Substitutions in a minibinder against a glyoxalase-like protein

The target is a glyoxalase-like domain-containing protein from Geodermatophilaceae, and the starting design is a 65-residue minibinder. Every structure and binding outcome here is computed, not measured.

Target sequence: MSDVRASPILPVSDLDRALEHYAALGFLTSRWSEDYGFAAWRGLELHLSVHEGHDPLRTASAVFLHVPDPDAVHAQWSAAGIGRDLAPEDKPWHVREGAHIDDDGNLLRYGGPIASPS

Starting design: SNKMTEEQFKEIFGEYEDLFFVEYLKLKYIFMLEHGRTKEDMKDFIRENFNFTDKFVDDIVEKIQ

Modelled complex:
Amino acid sequence: MSDVRASPILPVSDLDRALEHYAALGFLTSRWSEDYGFAAWRGLELHLSVHEGHDPLRTASAVFLHVPDPDAVHAQWSAAGIGRDLAPEDKPWHVREGAHIDDDGNLLRYGGPIASPS
Amino acid sequence: SNKMTEEQFKEIFGEYEDLFFVEYLKLKYIFMLEHGRTKEDMKDFIRENFNFTDKFVDDIVEKIQ
């Protein structure tokens, strides 16, 4: 049983747009306030925080998600046709990794095992 | 067979760790280019977010180009 968990807090320019974005990717979304919301997906919980003057081209915001099947993640997220998706490739750092970049410049890298996990 | 030496371990995994970080920069650069930004904008991004020398920044941007 893990005793430490993380909920990434991603900066956004427009909460409604961000909630729509993550809902289209398949996240269950909810609004906490005018400036703060949540997006949940397969046990991951993202927080979405409005930052006045947020510049998608200057943010360093990123997360790396450990997923069992990066190809399935790519298939689901790319089908939504939003943001930017990069298809998974086997990487020298021993994961099969893809990426999604949302309209706020938040980088969601995700990777899983190349070899059988069992 | 002999176990990998500490120097071999650092060289191999250090190289892969650098590539893991370089991939993050490459993805940011892709996003910038798609939004009409330039190589100089990417260098500025790196300077603002990381404590690297100007030469290292130039080398990185040339590599991820």
């Amino acid at each position: 049983m893990s005793d430490v968990r993380a909920s990434p807090i991603l900066p956004v320019s427009d909460l409604d747009r961000a909630l729509e974005h993550y809902a289209a990717l398949g996240f269950l979304t909810s609004r906490w306030s005018e400036d703060y919301g949540f997006a949940a997906w397969r046990g991951l919980e993202l927080h979405l925080s409005v930052h006045e003057g947020h510049d998608p081209l200057r943010t360093a915001s990123a997360v790396f998600l450990h997923v069992p099947d990066p190809d399935a993640v790519h298939a689901q997220w790319s089908a939504a046709g939003i943001g930017r998706d990069l298809a998974p490739e086997d990487k020298p750092w021993h994961v099969r990794e893809g990426a999604h970049i949302d309209d706020d410049g938040n980088l969601l890298r995700y990777g899983g095992p190349i070899a059988s996990p069992s | 067979s002999n176990k990998m030496t500490e120097e071999q371990f650092k060289e191999i995994f250090g190289e892969y760790e650098d590539l893991f970080f370089v991939e993050y920069l490459k993805l940011k650069y892709i996003f910038m280019l798609e939004h009409g930004r330039t190589k100089e904008d990417m260098k500025d991004f790196i300077r603002e977010n990381f404590n690297f020398t100007d030469k290292f920044v130039d080398d990185i941007v040339e590599k991820i180009q």

The binder lays its second helix across the target's strands and neighboring loops. At one end, binder Tyr16, Leu19, Phe20 and Glu23 gather around target Trp93. In the middle, binder Tyr24 and Leu27 rest on the strands. Farther along, binder Phe31, His35 and Arg37 meet target Leu57, while Phe45 and Glu48 from the third helix reach target Arg58. Each round modifies the working design, the best so far, and is compared with it.

Round 1 introduces E17H+L27Y, and the variant is predicted to bind more tightly. Binder Tyr27 keeps the leucine's packing on target Leu86, Ala99, Leu107 and Arg109, and adds a hydrogen bond to Glu97. Position 17 has no steady contact before or after. The new bond is a plausible source of the gain, though the substitutions are not separated. Both enter the working design.

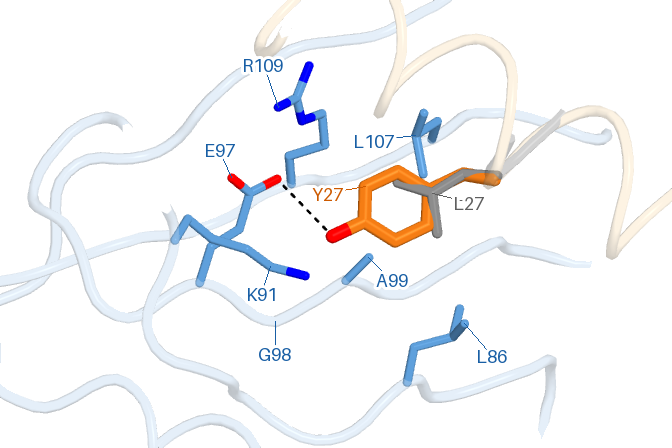
L27Y near target Leu86, Glu97, Ala99 and Leu107, with the old side chain gray, the new one orange and target residues blue. Dashes in these pictures mark polar contacts in a single prediction; the text goes by what most predictions agree on, which may be fewer bonds.

Round 2 tests Y16W+Y27K+K28N, which is predicted to be severely damaging. No reliable binding pose emerges. In the working design, binder Tyr16 lies against target Pro92, Trp93 and His94, Tyr27 covers a largely nonpolar patch, and Lys28 hydrogen-bonds to the backbone of target Thr59 and Gly105. Lysine may suit that patch poorly, and asparagine may be too short to reach the backbone.

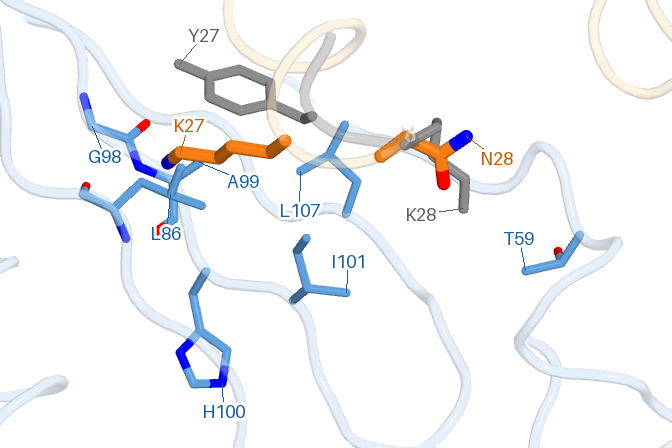
Y27K and K28N, laid onto the earlier design's pose, near target Thr59, Leu86, Ala99 and Leu107.

In round 3, I30F+R37W is computed to be strongly unfavorable. Binder Ile30 ordinarily touches target Leu86, and Arg37, in a loop, touches target Leu57. Bulky rings could crowd either site, but the variant cannot be placed with confidence, so this remains a guess.

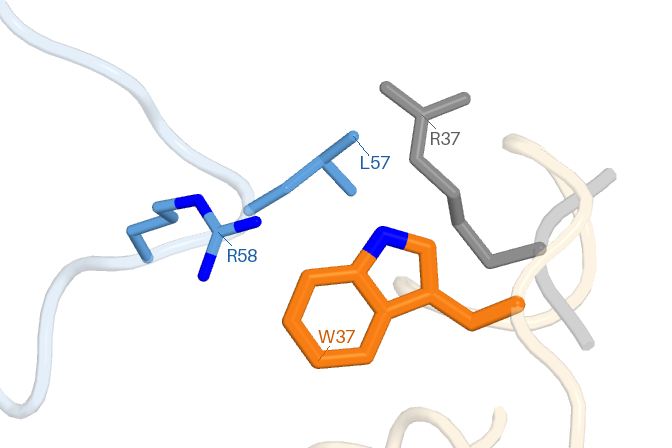
R37W beside target Leu57 and Arg58.

With F20Q+I30V, round 4 gives a variant predicted to bind far more weakly, again without a dependable pose. Binder Phe20 packs against target Phe64, Trp93 and Arg109, an aromatic setting that polar glutamine would probably fill poorly. Valine also shortens the side chain facing target Leu86.

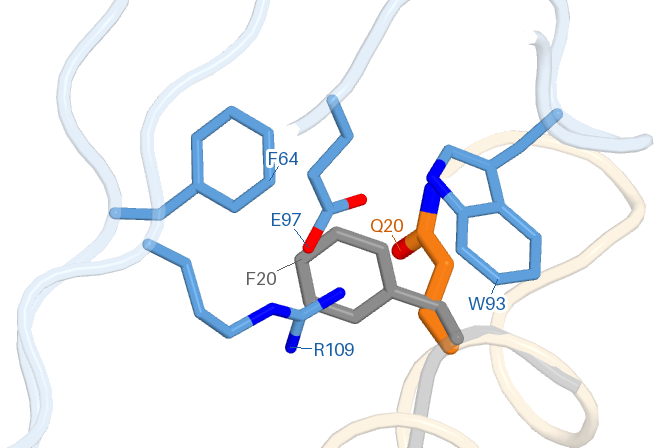
F20Q among target Phe64, Trp93 and Arg109.

Round 5 brings Y16E+Y24Q+M32L, predicted to be advantageous. Binder Glu16 still touches target Trp93, gives up Pro92, and replaces packing on His94 with a hydrogen bond. Gln24 keeps target Leu107 but loses the tyrosine's contact with Ala62 and its bond to the Ala60 backbone. Leu32 settles on target Leu57, which methionine only grazed, and binder Lys28 trades its backbone bond to Gly105 for one to Pro56. The new polar and nonpolar pairings may together outweigh the losses. All three substitutions are carried forward.

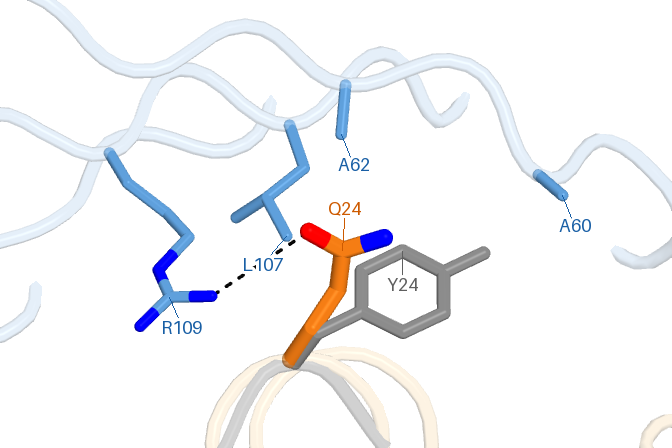
Y24Q near target Ala60, Ala62, Leu107 and Arg109.

E23F+L32W+F45Q, in round 6, is computed to be highly unfavorable, and its position on the target is uncertain. Phenylalanine cannot keep binder Glu23's salt bridge to target Lys91. Tryptophan adds bulk beside target Leu57, and glutamine removes the ring that lies over target Arg58, Thr59 and Ala60. Any of these could contribute.

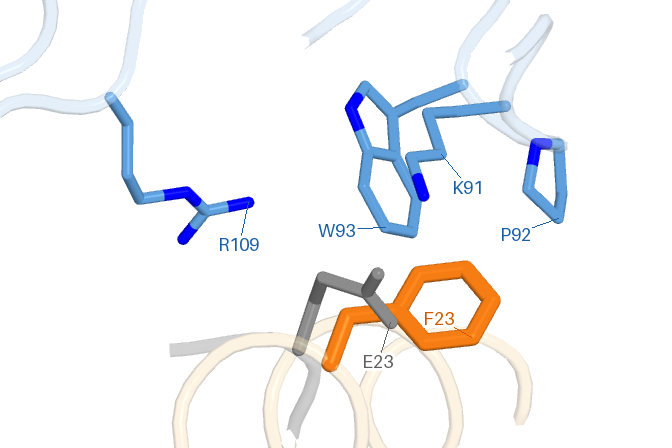
E23F near target Lys91, Trp93 and Arg109.

Round 7 tries E23K+K28R+R37K, and predicted binding is much weaker, with no convincing pose. Lysine at binder position 23 would face target Lys91, turning attraction into likely repulsion. The other substitutions preserve charge but reshape the side chains that meet the target loop from Pro56 to Thr59.

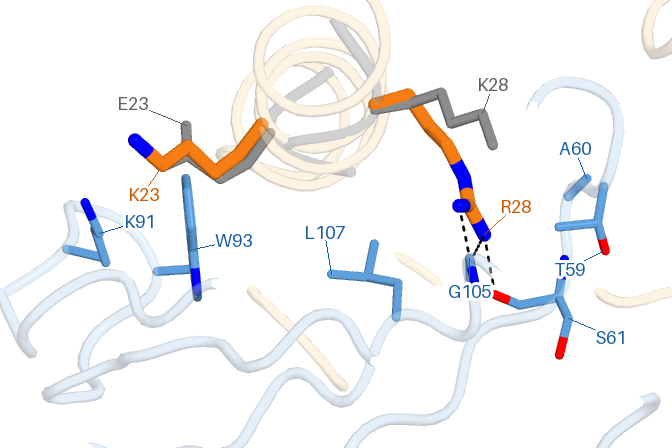
K28R and E23K with target Thr59, Lys91, Trp93 and Gly105.

Round 8 combines F20L+K28E, predicted to be very damaging. The complex is not confidently modelled. Leucine is nonpolar but lacks the flat face that binder Phe20 offers target Phe64 and Trp93. Glutamate cannot donate the hydrogen bonds that binder Lys28 makes to the backbone of target Pro56 and Thr59.

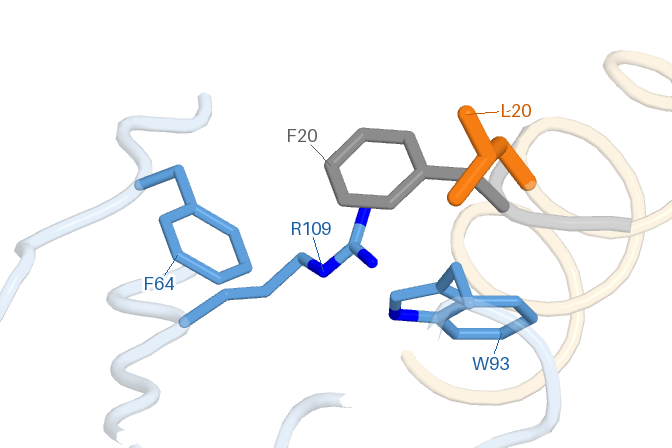
F20L beside target Phe64, Trp93 and Arg109.

The round 9 variant, E16Y+Q24H, is predicted to bind far more weakly. Restored binder Tyr16 packs on target Pro92, Trp93 and His94 but loses the hydrogen bond to His94. His24 touches target Leu107 as glutamine did. The lost bond may matter, but earlier working designs also had Tyr16, and the contacts do not explain so large a drop.

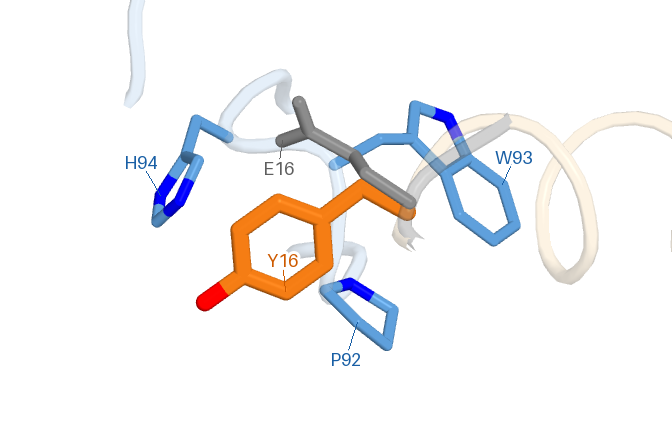
E16Y beside target Pro92, Trp93 and His94.

In round 10, E16D+Y27A+K28Q is computed to be markedly unfavorable. All three binder side chains become shorter. Asp16 loses the bond to target His94 and only brushes Trp93. Ala27 retains target Leu107 alone, and Gln28 scarcely reaches target Thr59, losing the backbone bonds. Added packing by binder Glu23 and Ile30 apparently cannot compensate.

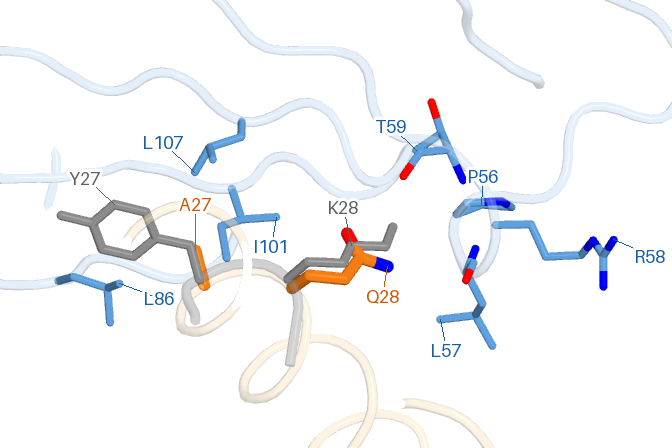
Y27A and K28Q near target Pro56, Thr59, Leu86 and Leu107.

Round 11 makes Y27R+E48R, predicted to be deeply damaging, and no trustworthy pose results. Binder Arg27 would bring positive charge to the nonpolar patch beside target Arg109. Arg48 would replace the salt bridge to target Arg58 with like charges. Repulsion is plausible at either site.

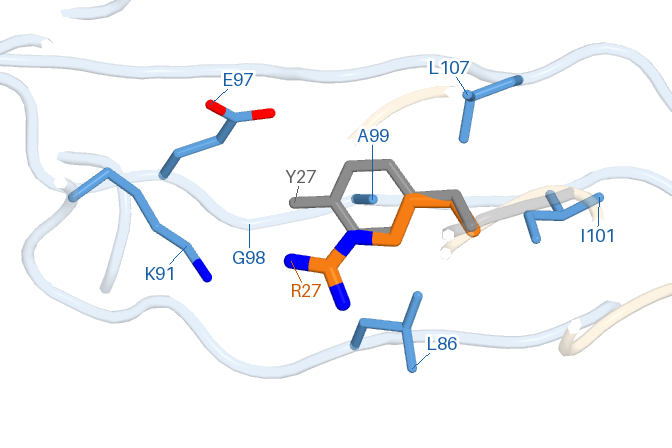
Y27R among target Leu86, Glu97, Ala99 and Leu107.

D18Y+F50Y follows in round 12 and is computed to be favorable. Neither binder position, 18 in the second helix or 50 in a loop, holds a steady target contact before or after. The contacts therefore leave the gain unexplained, though an effect on the binder's own fold is possible. Both join the working design.

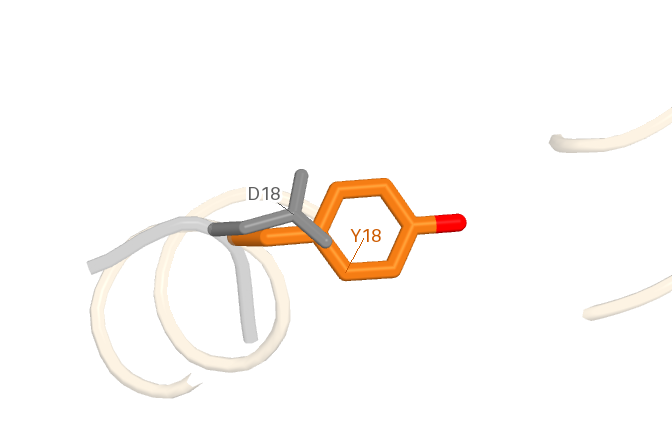
D18Y, with no target residue close enough to be drawn.

Round 13 tests L32Q+N49M, and the variant is predicted to bind more weakly. Binder Gln32 exchanges packing on target Leu57 for a hydrogen bond to its backbone. Met49 packs on target Ala60, which asparagine hardly touched. The new contacts may be worth less than the lost leucine pairing.

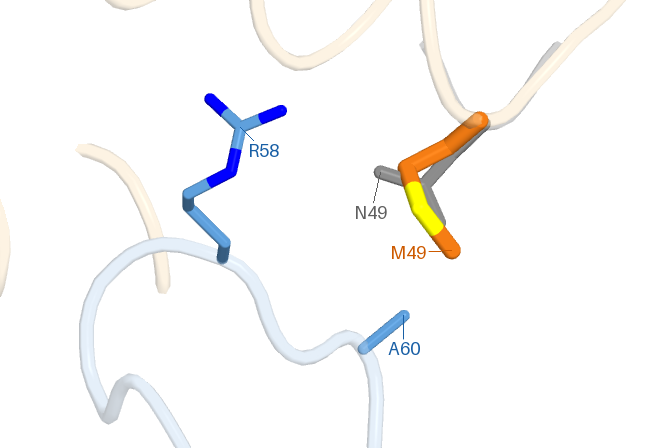
N49M near target Arg58 and Ala60.

For round 14, I30A+E48V is predicted to be damaging. Binder Ala30 loses a faint contact with target Leu86, while Val48 touches target Arg58 but cannot form a salt bridge. Binder Lys28 and Asn49 gain bonds to the target backbone, which seem not to offset the lost charge pair and smaller side chain.

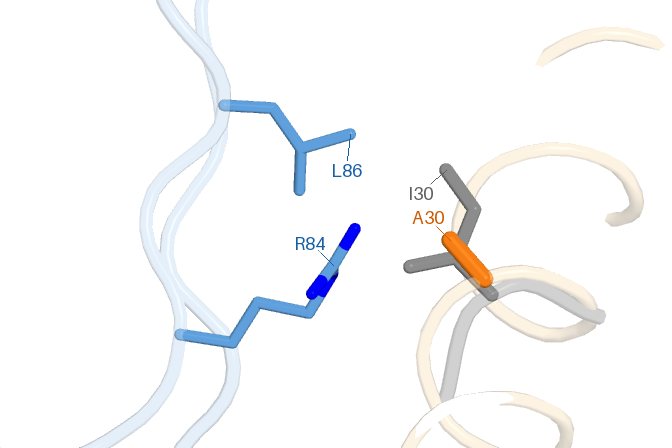
I30A beside target Arg84 and Leu86.

Round 15 introduces Y27L+R37K, predicted to be tolerated, with essentially no change. Binder Leu27 covers the same patch as tyrosine without the bond to target Glu97, Lys37 still touches target Leu57, and Glu23 regains packing on target Arg109. The Glu97 bond thus appears dispensable here. The working design stays as it is.

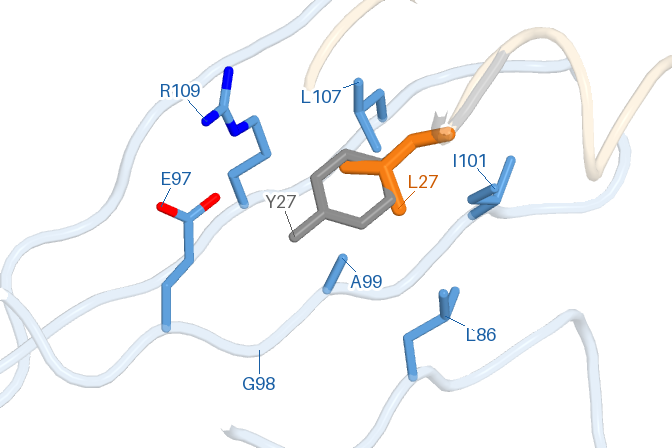
Y27L near target Leu86, Glu97, Ala99 and Leu107.

Round 16 applies Y27L+E34D+R37Q, and this variant is predicted to bind more tightly. Binder Leu27 and Glu23 behave as in round 15. Asp34 keeps the salt bridge to target Arg84 with less packing, and Gln37 maintains contact with target Leu57. Comparison with round 15 points to Asp34, Gln37 or both. Removing positive charge near target Arg58 might help, but the contacts show no clear cause. All three are kept.

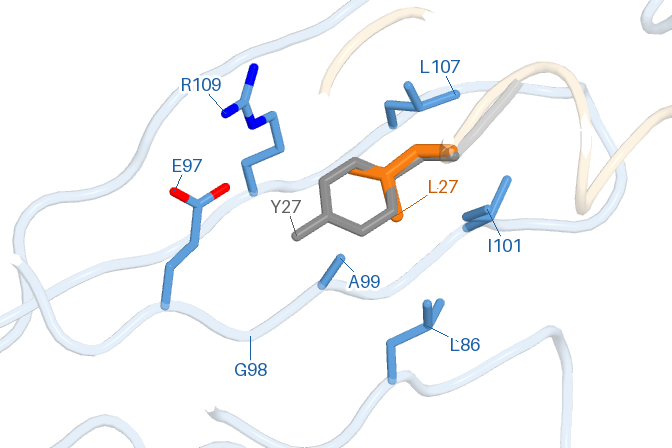
Y27L with target Leu86, Ala99, Leu107 and Arg109.

The round 16 variant is the best overall and is predicted to bind far more tightly than the start, with a confidently modelled interface. It carries Y16E+E17H+D18Y+Y24Q+M32L+E34D+R37Q+F50Y, and position 27 is leucine again. In this model, binder Gln24 hydrogen-bonds to target Arg109.

Final design: SNKMTEEQFKEIFGEEHYLFFVEQLKLKYIFLLDHGQTKEDMKDFIRENYNFTDKFVDDIVEKIQ

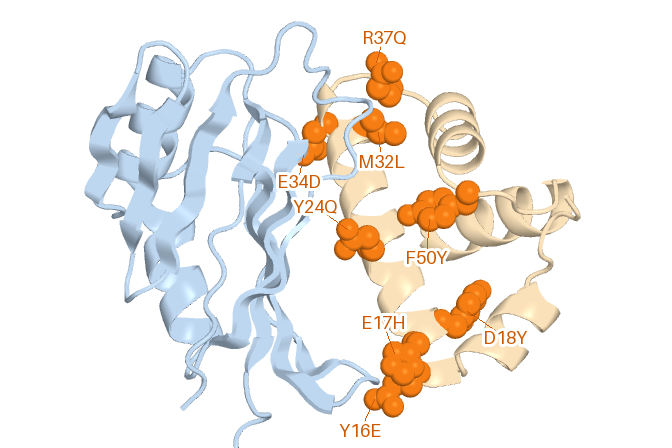
The final complex, target pale blue and binder pale orange, with side chains that differ from the start as orange spheres.

For this target, the predictions favor a helix with a nonpolar center: binder Phe20 against target Phe64 and Trp93, and leucine or tyrosine at 27 over target Leu86, Ala99 and Leu107. Binder Leu19, Phe31 and Phe45 extend that packing, although 19 and 31 are never varied. Leucine at 32 appears to suit target Leu57.

Around this center, the favored designs place acidic binder residues at 23, 34 and 48, facing target Lys91, Arg84 and Arg58. They use Glu16 to reach target His94, Lys28 to bond to the loop backbone, and glutamine at 24 and 37. The predictions argue against positive charge at 23, 27 or 48, smaller side chains at 20, 28 or 30, alanine at 27, and bulky rings at 30, 32 or 37. Because every round combines substitutions, each single-position preference is an inference.